# A minibinder for a DUF1990 domain-containing protein

The starting design is a helical minibinder of 71 residues that lies against a largely hydrophobic patch on a DUF1990 domain-containing protein.

Target sequence: MSLTKIRQTHWAPTTSQFRVWKRRHYLGSGDAFWNEAAELLLRWEIKTRSGFSVTPADPVQIGTRPRLNARLGPIIIDEPIEVVDTVRSATRVGYAYATRSGHPVRGEEAFILVRSSQHVFLEIRSLTAPSDRIGWRILYPLLLVAQKITRWRYGRALAAIHS

Starting binder sequence: NDEDEREGARRILKIVIGVLEQMLESGMGNEEEVRRVIETVRDVDENSDDKEELRKAIRSAIEQVIELLQQ

In silico complex, binder last:
Amino acid sequence: MSLTKIRQTHWAPTTSQFRVWKRRHYLGSGDAFWNEAAELLLRWEIKTRSGFSVTPADPVQIGTRPRLNARLGPIIIDEPIEVVDTVRSATRVGYAYATRSGHPVRGEEAFILVRSSQHVFLEIRSLTAPSDRIGWRILYPLLLVAQKITRWRYGRALAAIHS
Amino acid sequence: NDEDEREGARRILKIVIGVLEQMLESGMGNEEEVRRVIETVRDVDENSDDKEELRKAIRSAIEQVIELLQQ
Repeated sequence: MSLTKIRQTHWAPTTSQFRVWKRRHYLGSGDAFWNEAAELLLRWEIKTRSGFSVTPADPVQIGTRPRLNARLGPIIIDEPIEVVDTVRSATRVGYAYATRSGHPVRGEEAFILVRSSQHVFLEIRSLTAPSDRIGWRILYPLLLVAQKITRWRYGRALAAIHS
Repeated sequence: NDEDEREGARRILKIVIGVLEQMLESGMGNEEEVRRVIETVRDVDENSDDKEELRKAIRSAIEQVIELLQQ
């Protein structure tokens, strides 16, 4: 059901229905780093360190429907989602969520912690399309700009794990 | 109606300001130019009741945000 296919190492979808974006970030190395990064990932810390709040703040669990709230100046933007997949293995820990009705855009996003030997990477996979609601559709170009800024923040969110 | 349209336009202008402020916070774009666009948008939001002026300000601001990110 998940479109971001978080268990697959190679992901290159050819859909015309979504804007496809992916990025891989080197985070650090070592077993202690891996364990801490995985814990923080599953507690939404990529999101909460990047300008979002998550309600409820329970750790990531498939089938749950938390609300993501983003402050954008004087406006608070509600981003309802559903967790649609999770993976947890010795070399791969991650999750994907899909947007629900009321979300400013439509799509799915995944955050995947991957280790190769001693090195730890964060891979982000994203599918984005305009909302089916006219108010949000008009704003889509602006929302893509906001998304670009947020994606920059995601890559930096776990930089302070060992500090 | 006209009042609903003006309220909608002002909400959009505030979202534009929010994106611009996020750009400043993240160090994206030329800071002086971003602040100038913020002042322009805020001035229209605060001082205009003309829905066509509000709509023009929205379009102009979105174009400027996109252009600033390409620098």

The binder's first helix provides most of the interface. Its I12, I15, V16, V19, Q22 and M23 run along a helical stretch of the target bearing L139, L142 and I149, while K14, I15 and Q22 reach a neighboring strand and loop at target L72, P74 and I75. Binder E25 forms a salt bridge with target R153, and binder S26 donates or accepts a hydrogen bond there. In the binder's following loop, M28 rests on target I149 and W152, and from its third helix V65 and L69 meet target V145.

All structures and binding outcomes here are computed rather than measured. Each mutant is made from the running best, initially the starting design, and compared with it.

## 1. V19A

V19A is predicted to diminish binding sharply. Binder V19 sits midway along the first helix against target L142, and with alanine there the binder has no reliable placement. Removing two methyl groups probably leaves a hollow in the middle of the hydrophobic interface.

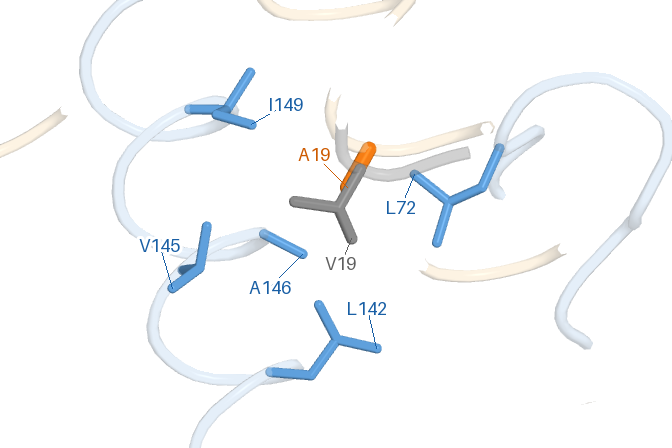
V19A near target L142, V145 and A146, with the old side chain in gray, the new one in orange and target residues in blue. Each close-up shows one of several predicted models, with close polar atoms joined by dashes; the description keeps to bonds found in a majority of the models.

## 2. M23E

M23E comes out far behind in the prediction. The methionine, a turn further along the helix, lies on target I149, whereas the mutant yields no dependable complex. A carboxylate against isoleucine would likely shed water without gaining a polar partner.

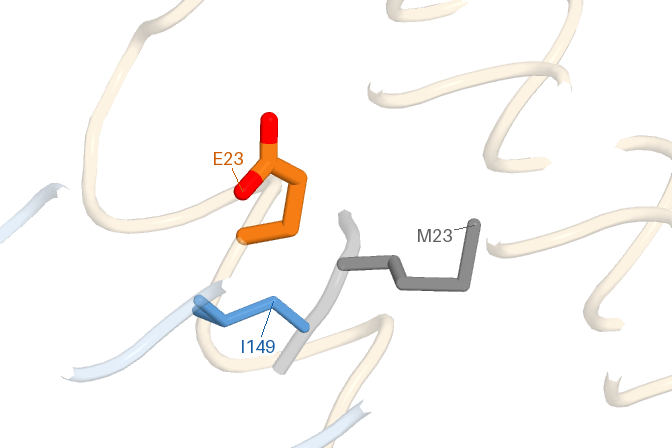
M23E beside target I149.

## 3. E21D

E21D performs about the same in silico and is not carried forward. Both acidic side chains only graze G73 in the target's loop, so shortening this one plausibly costs little. Elsewhere, binder I15 gains target W136 and binder V65 gains target L142, while binder K14 loses target P74.

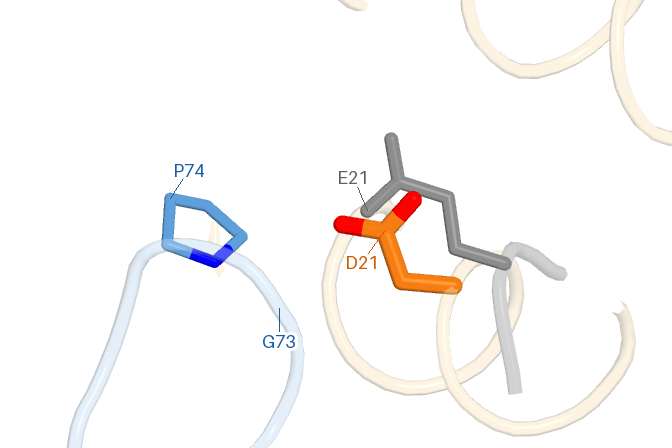
E21D next to target G73 and P74.

## 4. I15H

I15H is predicted to destabilize the complex severely. Binder I15 spans target I75 and L142, linking the strand and helix sides of the site, and with histidine the binding geometry becomes uncertain. A polar ring may be a poor match for these aliphatic neighbors.

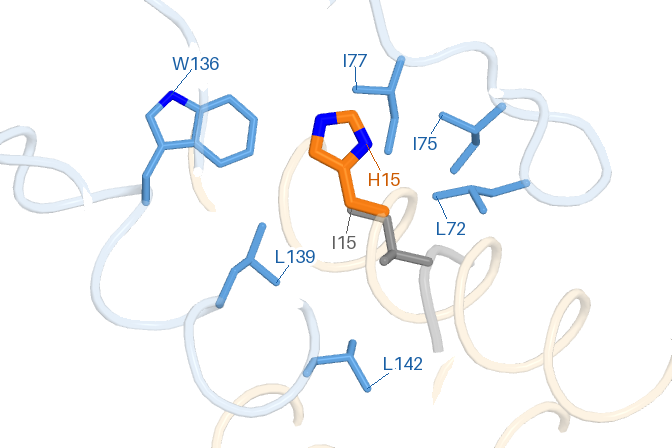
I15H among target L72, I75, W136 and L142.

## 5. S26W

The S26W mutant underperforms in silico. Near the end of the binder's first helix, serine touches target W152 and hydrogen-bonds to target R153. Tryptophan gives no trustworthy arrangement, perhaps because it both removes the hydroxyl and demands much more room.

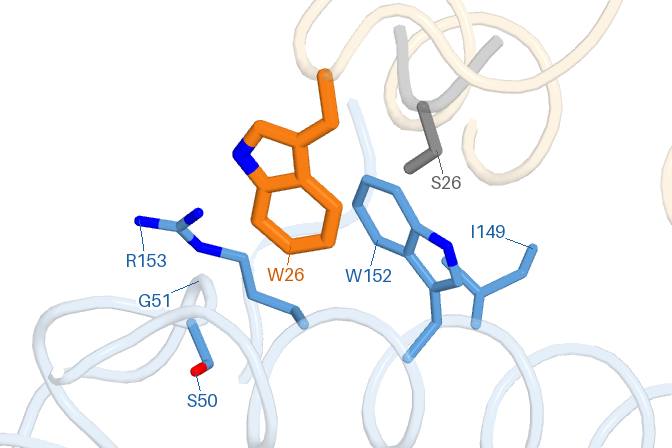
S26W near target I149, W152 and R153.

## 6. I15K

With I15K, predicted binding drops steeply. The isoleucine's contacts with target I75 and L142 give way to a complex that cannot be modelled with confidence. As with histidine, the likely problem is a polar group, here a charged one, in greasy surroundings.

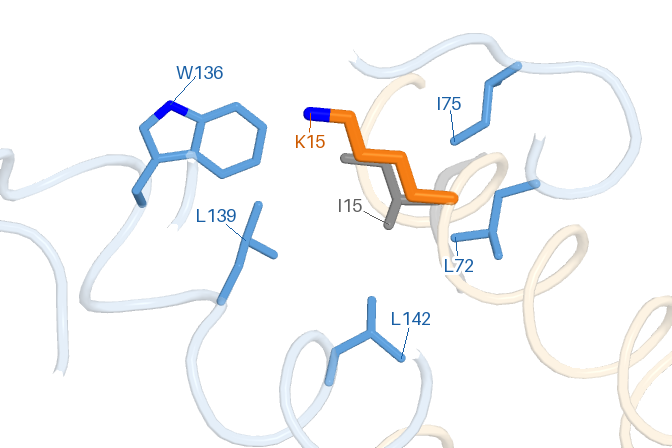
I15K among target I75, L139 and L142.

## 7. I15W

I15W comes out behind in the prediction, though less so than the histidine and lysine mutants. Again the binder's position is left unresolved. Tryptophan is hydrophobic enough for target I75 and L142, but is probably too bulky for the space between them.

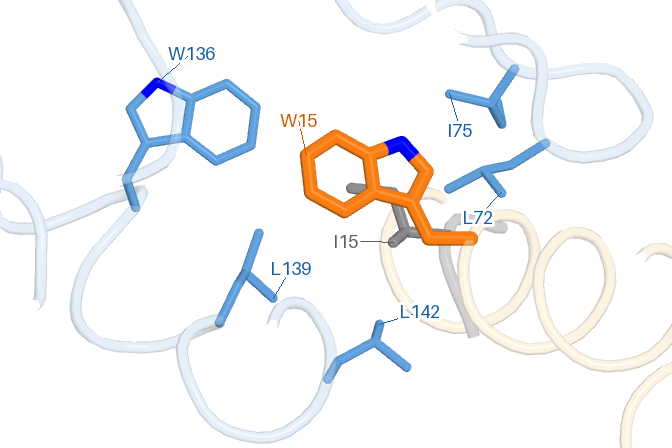
I15W with target I75, W136 and L142.

## 8. I15A

I15A leaves predicted binding essentially unchanged, and the running best keeps isoleucine. Alanine only brushes target L72, I75 and L142, and binder Q22 loses target L72. Taken together, the mutants at position 15 suggest that avoiding bulk and polarity matters more here than filling the space.

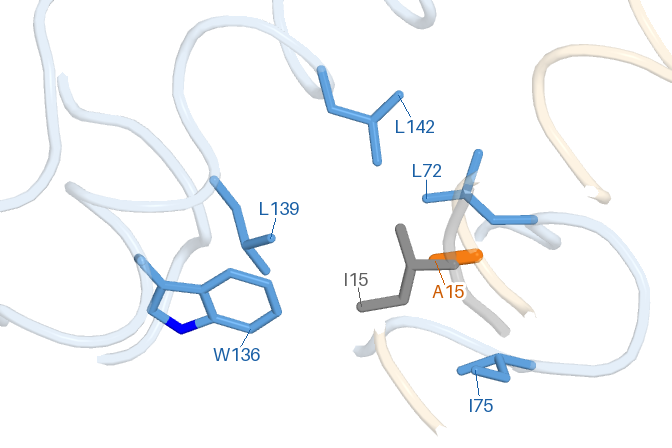
I15A facing target L72, I75 and L142.

## 9. G18I

G18I is predicted to diminish binding. At this glycine the binder's first helix passes close to target L72 and G73, making only faint contact. The isoleucine mutant has no well-defined bound position, which suggests that a branched side chain crowds the target's strand and loop.

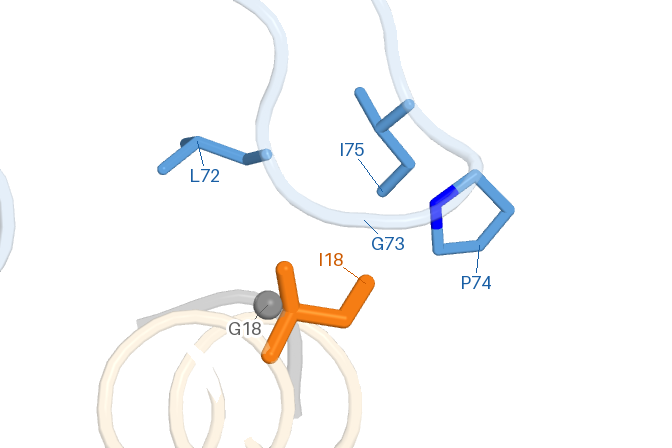
G18I beside target L72, G73, P74 and I75.

## 10. M28F

M28F outperforms the starting design by a wide margin in silico and becomes the running best. From the binder's loop, phenylalanine keeps the methionine's contacts with target I149 and W152 and adds target K148. Binder V65 also picks up target L142. A flat, rigid ring plausibly covers the tryptophan and the lysine's hydrocarbon stem better than a flexible chain does.

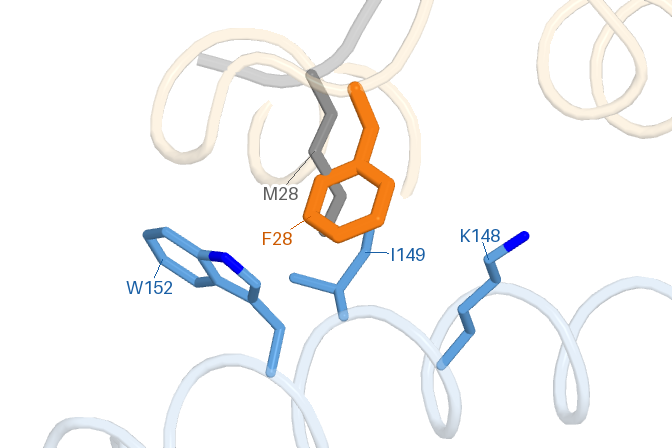
M28F against target K148, I149 and W152.

## 11. V19M

V19M falls far behind the running best in the prediction. Binder V19 now touches target L142 and V145, and methionine leaves the docking in doubt. Since alanine also fares badly, this position seems to require a close fit to valine's size and shape, beyond mere hydrophobicity.

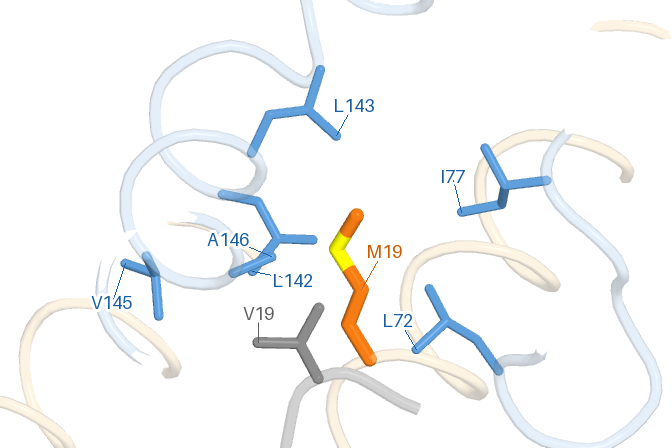
V19M surrounded by target L72, L142, V145 and A146.

## 12. Q22F

Q22F is predicted to destabilize the complex. Phenylalanine retains the glutamine's contacts with target L72 and I149 and adds target A146 and R153. Binder I15 and E21 gain target L139 and P74, respectively, but binder K14 loses target I75 and binder S26 loses its packing against target W152. The ring may shift the helix at the expense of contacts on either side, so touching more of the target need not help.

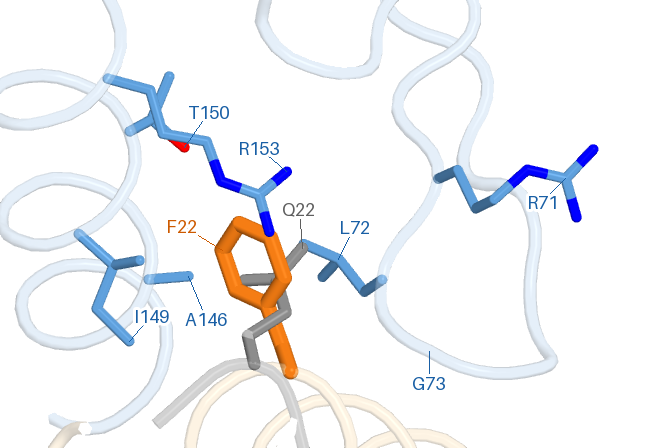
Q22F among target L72, A146, I149 and R153.

## 13. V65I

V65I underperforms the running best in silico. On the binder's third helix, valine meets target L142 and V145, but isoleucine keeps only V145, while binder V19 gains target L72. The extra carbon may alter how the helix seats, although the contacts do not fully explain the loss.

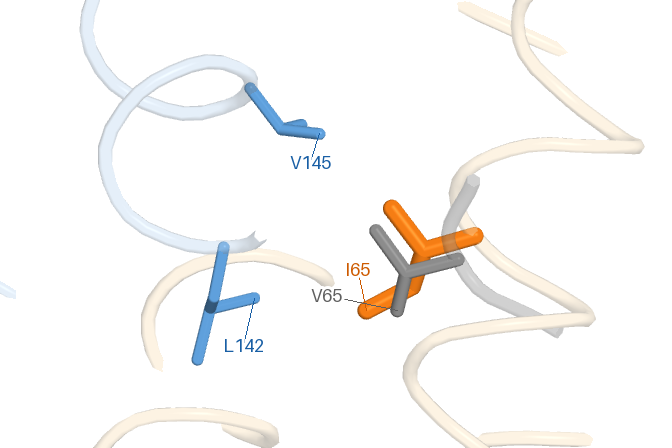
V65I opposite target L142 and V145.

## 14. I12M

I12M is predicted to boost binding and joins M28F in the running best. Early in the binder's first helix, isoleucine touches only target L139, whereas methionine extends to G135 and I138 as well. Binder I15 and I62 also gain target L139, and binder V19 gains target A146. The longer, unbranched chain seems to suit the shallow surface beside the target's glycine.

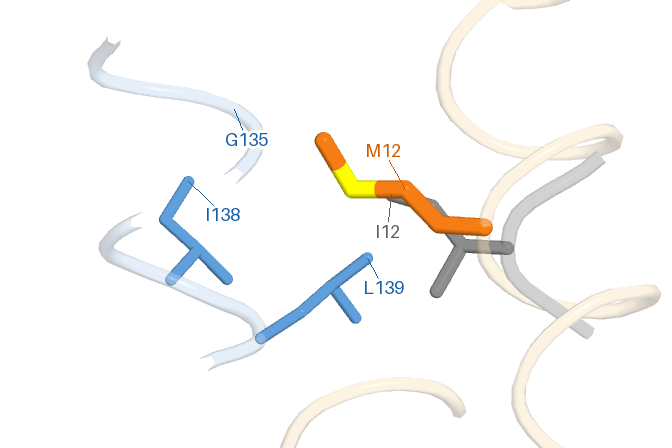
I12M along target G135, I138 and L139.

## 15. L69F

L69F comes out ahead in the prediction and is carried forward with M28F and I12M. Near the end of the binder's third helix, leucine reaches only target V145. Phenylalanine keeps that contact and adds target K148 and I149, probably covering more nonpolar surface near the patch that binder F28 occupies.

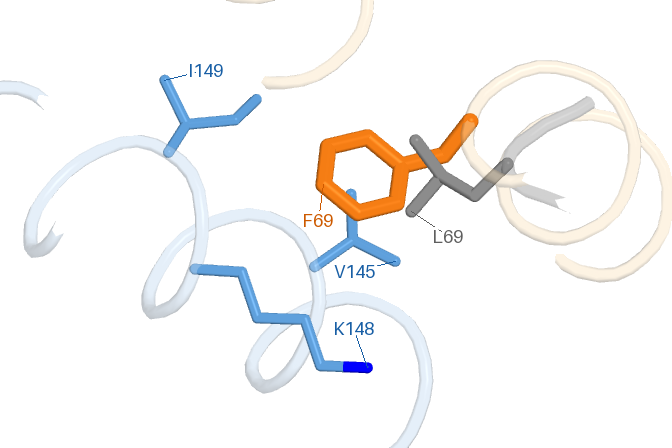
L69F against target V145, K148 and I149.

## 16. R11E

R11E makes no appreciable difference in silico, so arginine stays. Binder R11 just skims target I75, and glutamate makes no lasting contact with the target. Binder I15 replaces K14 against target I75, and binder E21 gains target G73. Tolerance of a reversed charge suggests that this position mostly faces solvent.

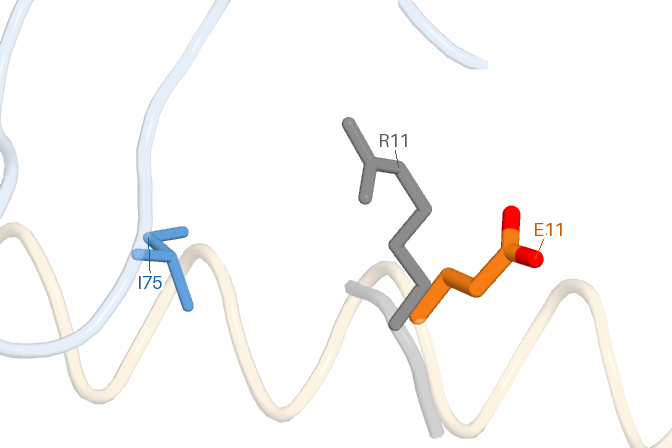
R11E near target I75.

## 17. V16M

V16M is predicted to diminish binding greatly. Binder V16 lies against target L142, and methionine keeps that contact while adding target L139, but binder I62 loses L142. The longer chain may disturb the close fit of the binder's first and third helices around that leucine.

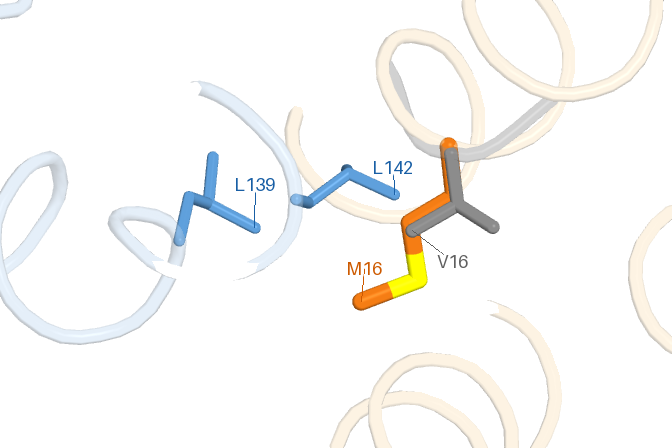
V16M beside target L139 and L142.

## What this target wants from a binder

The best design overall carries I12M, M28F and L69F. It comes out far ahead of the starting design in the prediction, and its interface is modelled with confidence.

Final binder sequence: NDEDEREGARRMLKIVIGVLEQMLESGFGNEEEVRRVIETVRDVDENSDDKEELRKAIRSAIEQVIELFQQ

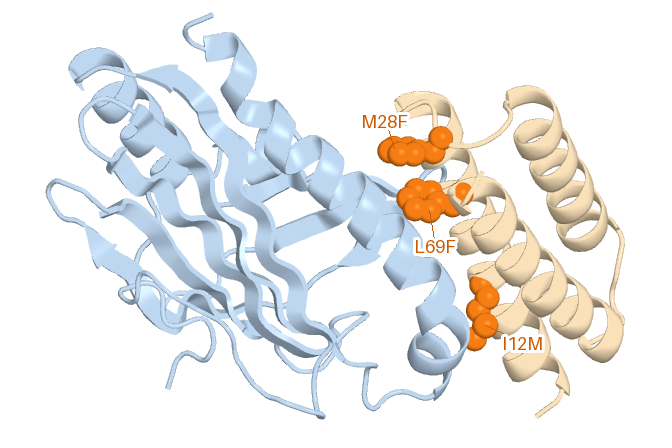
The whole final complex, with the target in pale blue, the binder in pale orange and the side chains that differ from the start as orange spheres.

The predictions favor a compact hydrophobic center around target L142 and V145. Valine is preferred at binder positions 16, 19 and 65: each larger replacement tried loses ground, as does alanine at 19. Binder I62 completes this cluster, and M23 supplies a nonpolar partner for target I149.

Toward the ends of the patch, the predictions favor greater reach. Methionine at binder position 12 covers target G135, I138 and L139, while phenylalanines at 28 and 69 together cover target V145, K148, I149 and W152. Binder E25 and S26 keep their polar links to target R153, and binder positions 11 and 21 tolerate the substitutions tried.

The predictions argue against charged or polar groups at binder position 15, where isoleucine and alanine both serve, and against an acid at 23. They also disfavor added bulk at 15, 18, 22 and 26, where the original isoleucine, glycine, glutamine and serine fare better than the larger residues tried.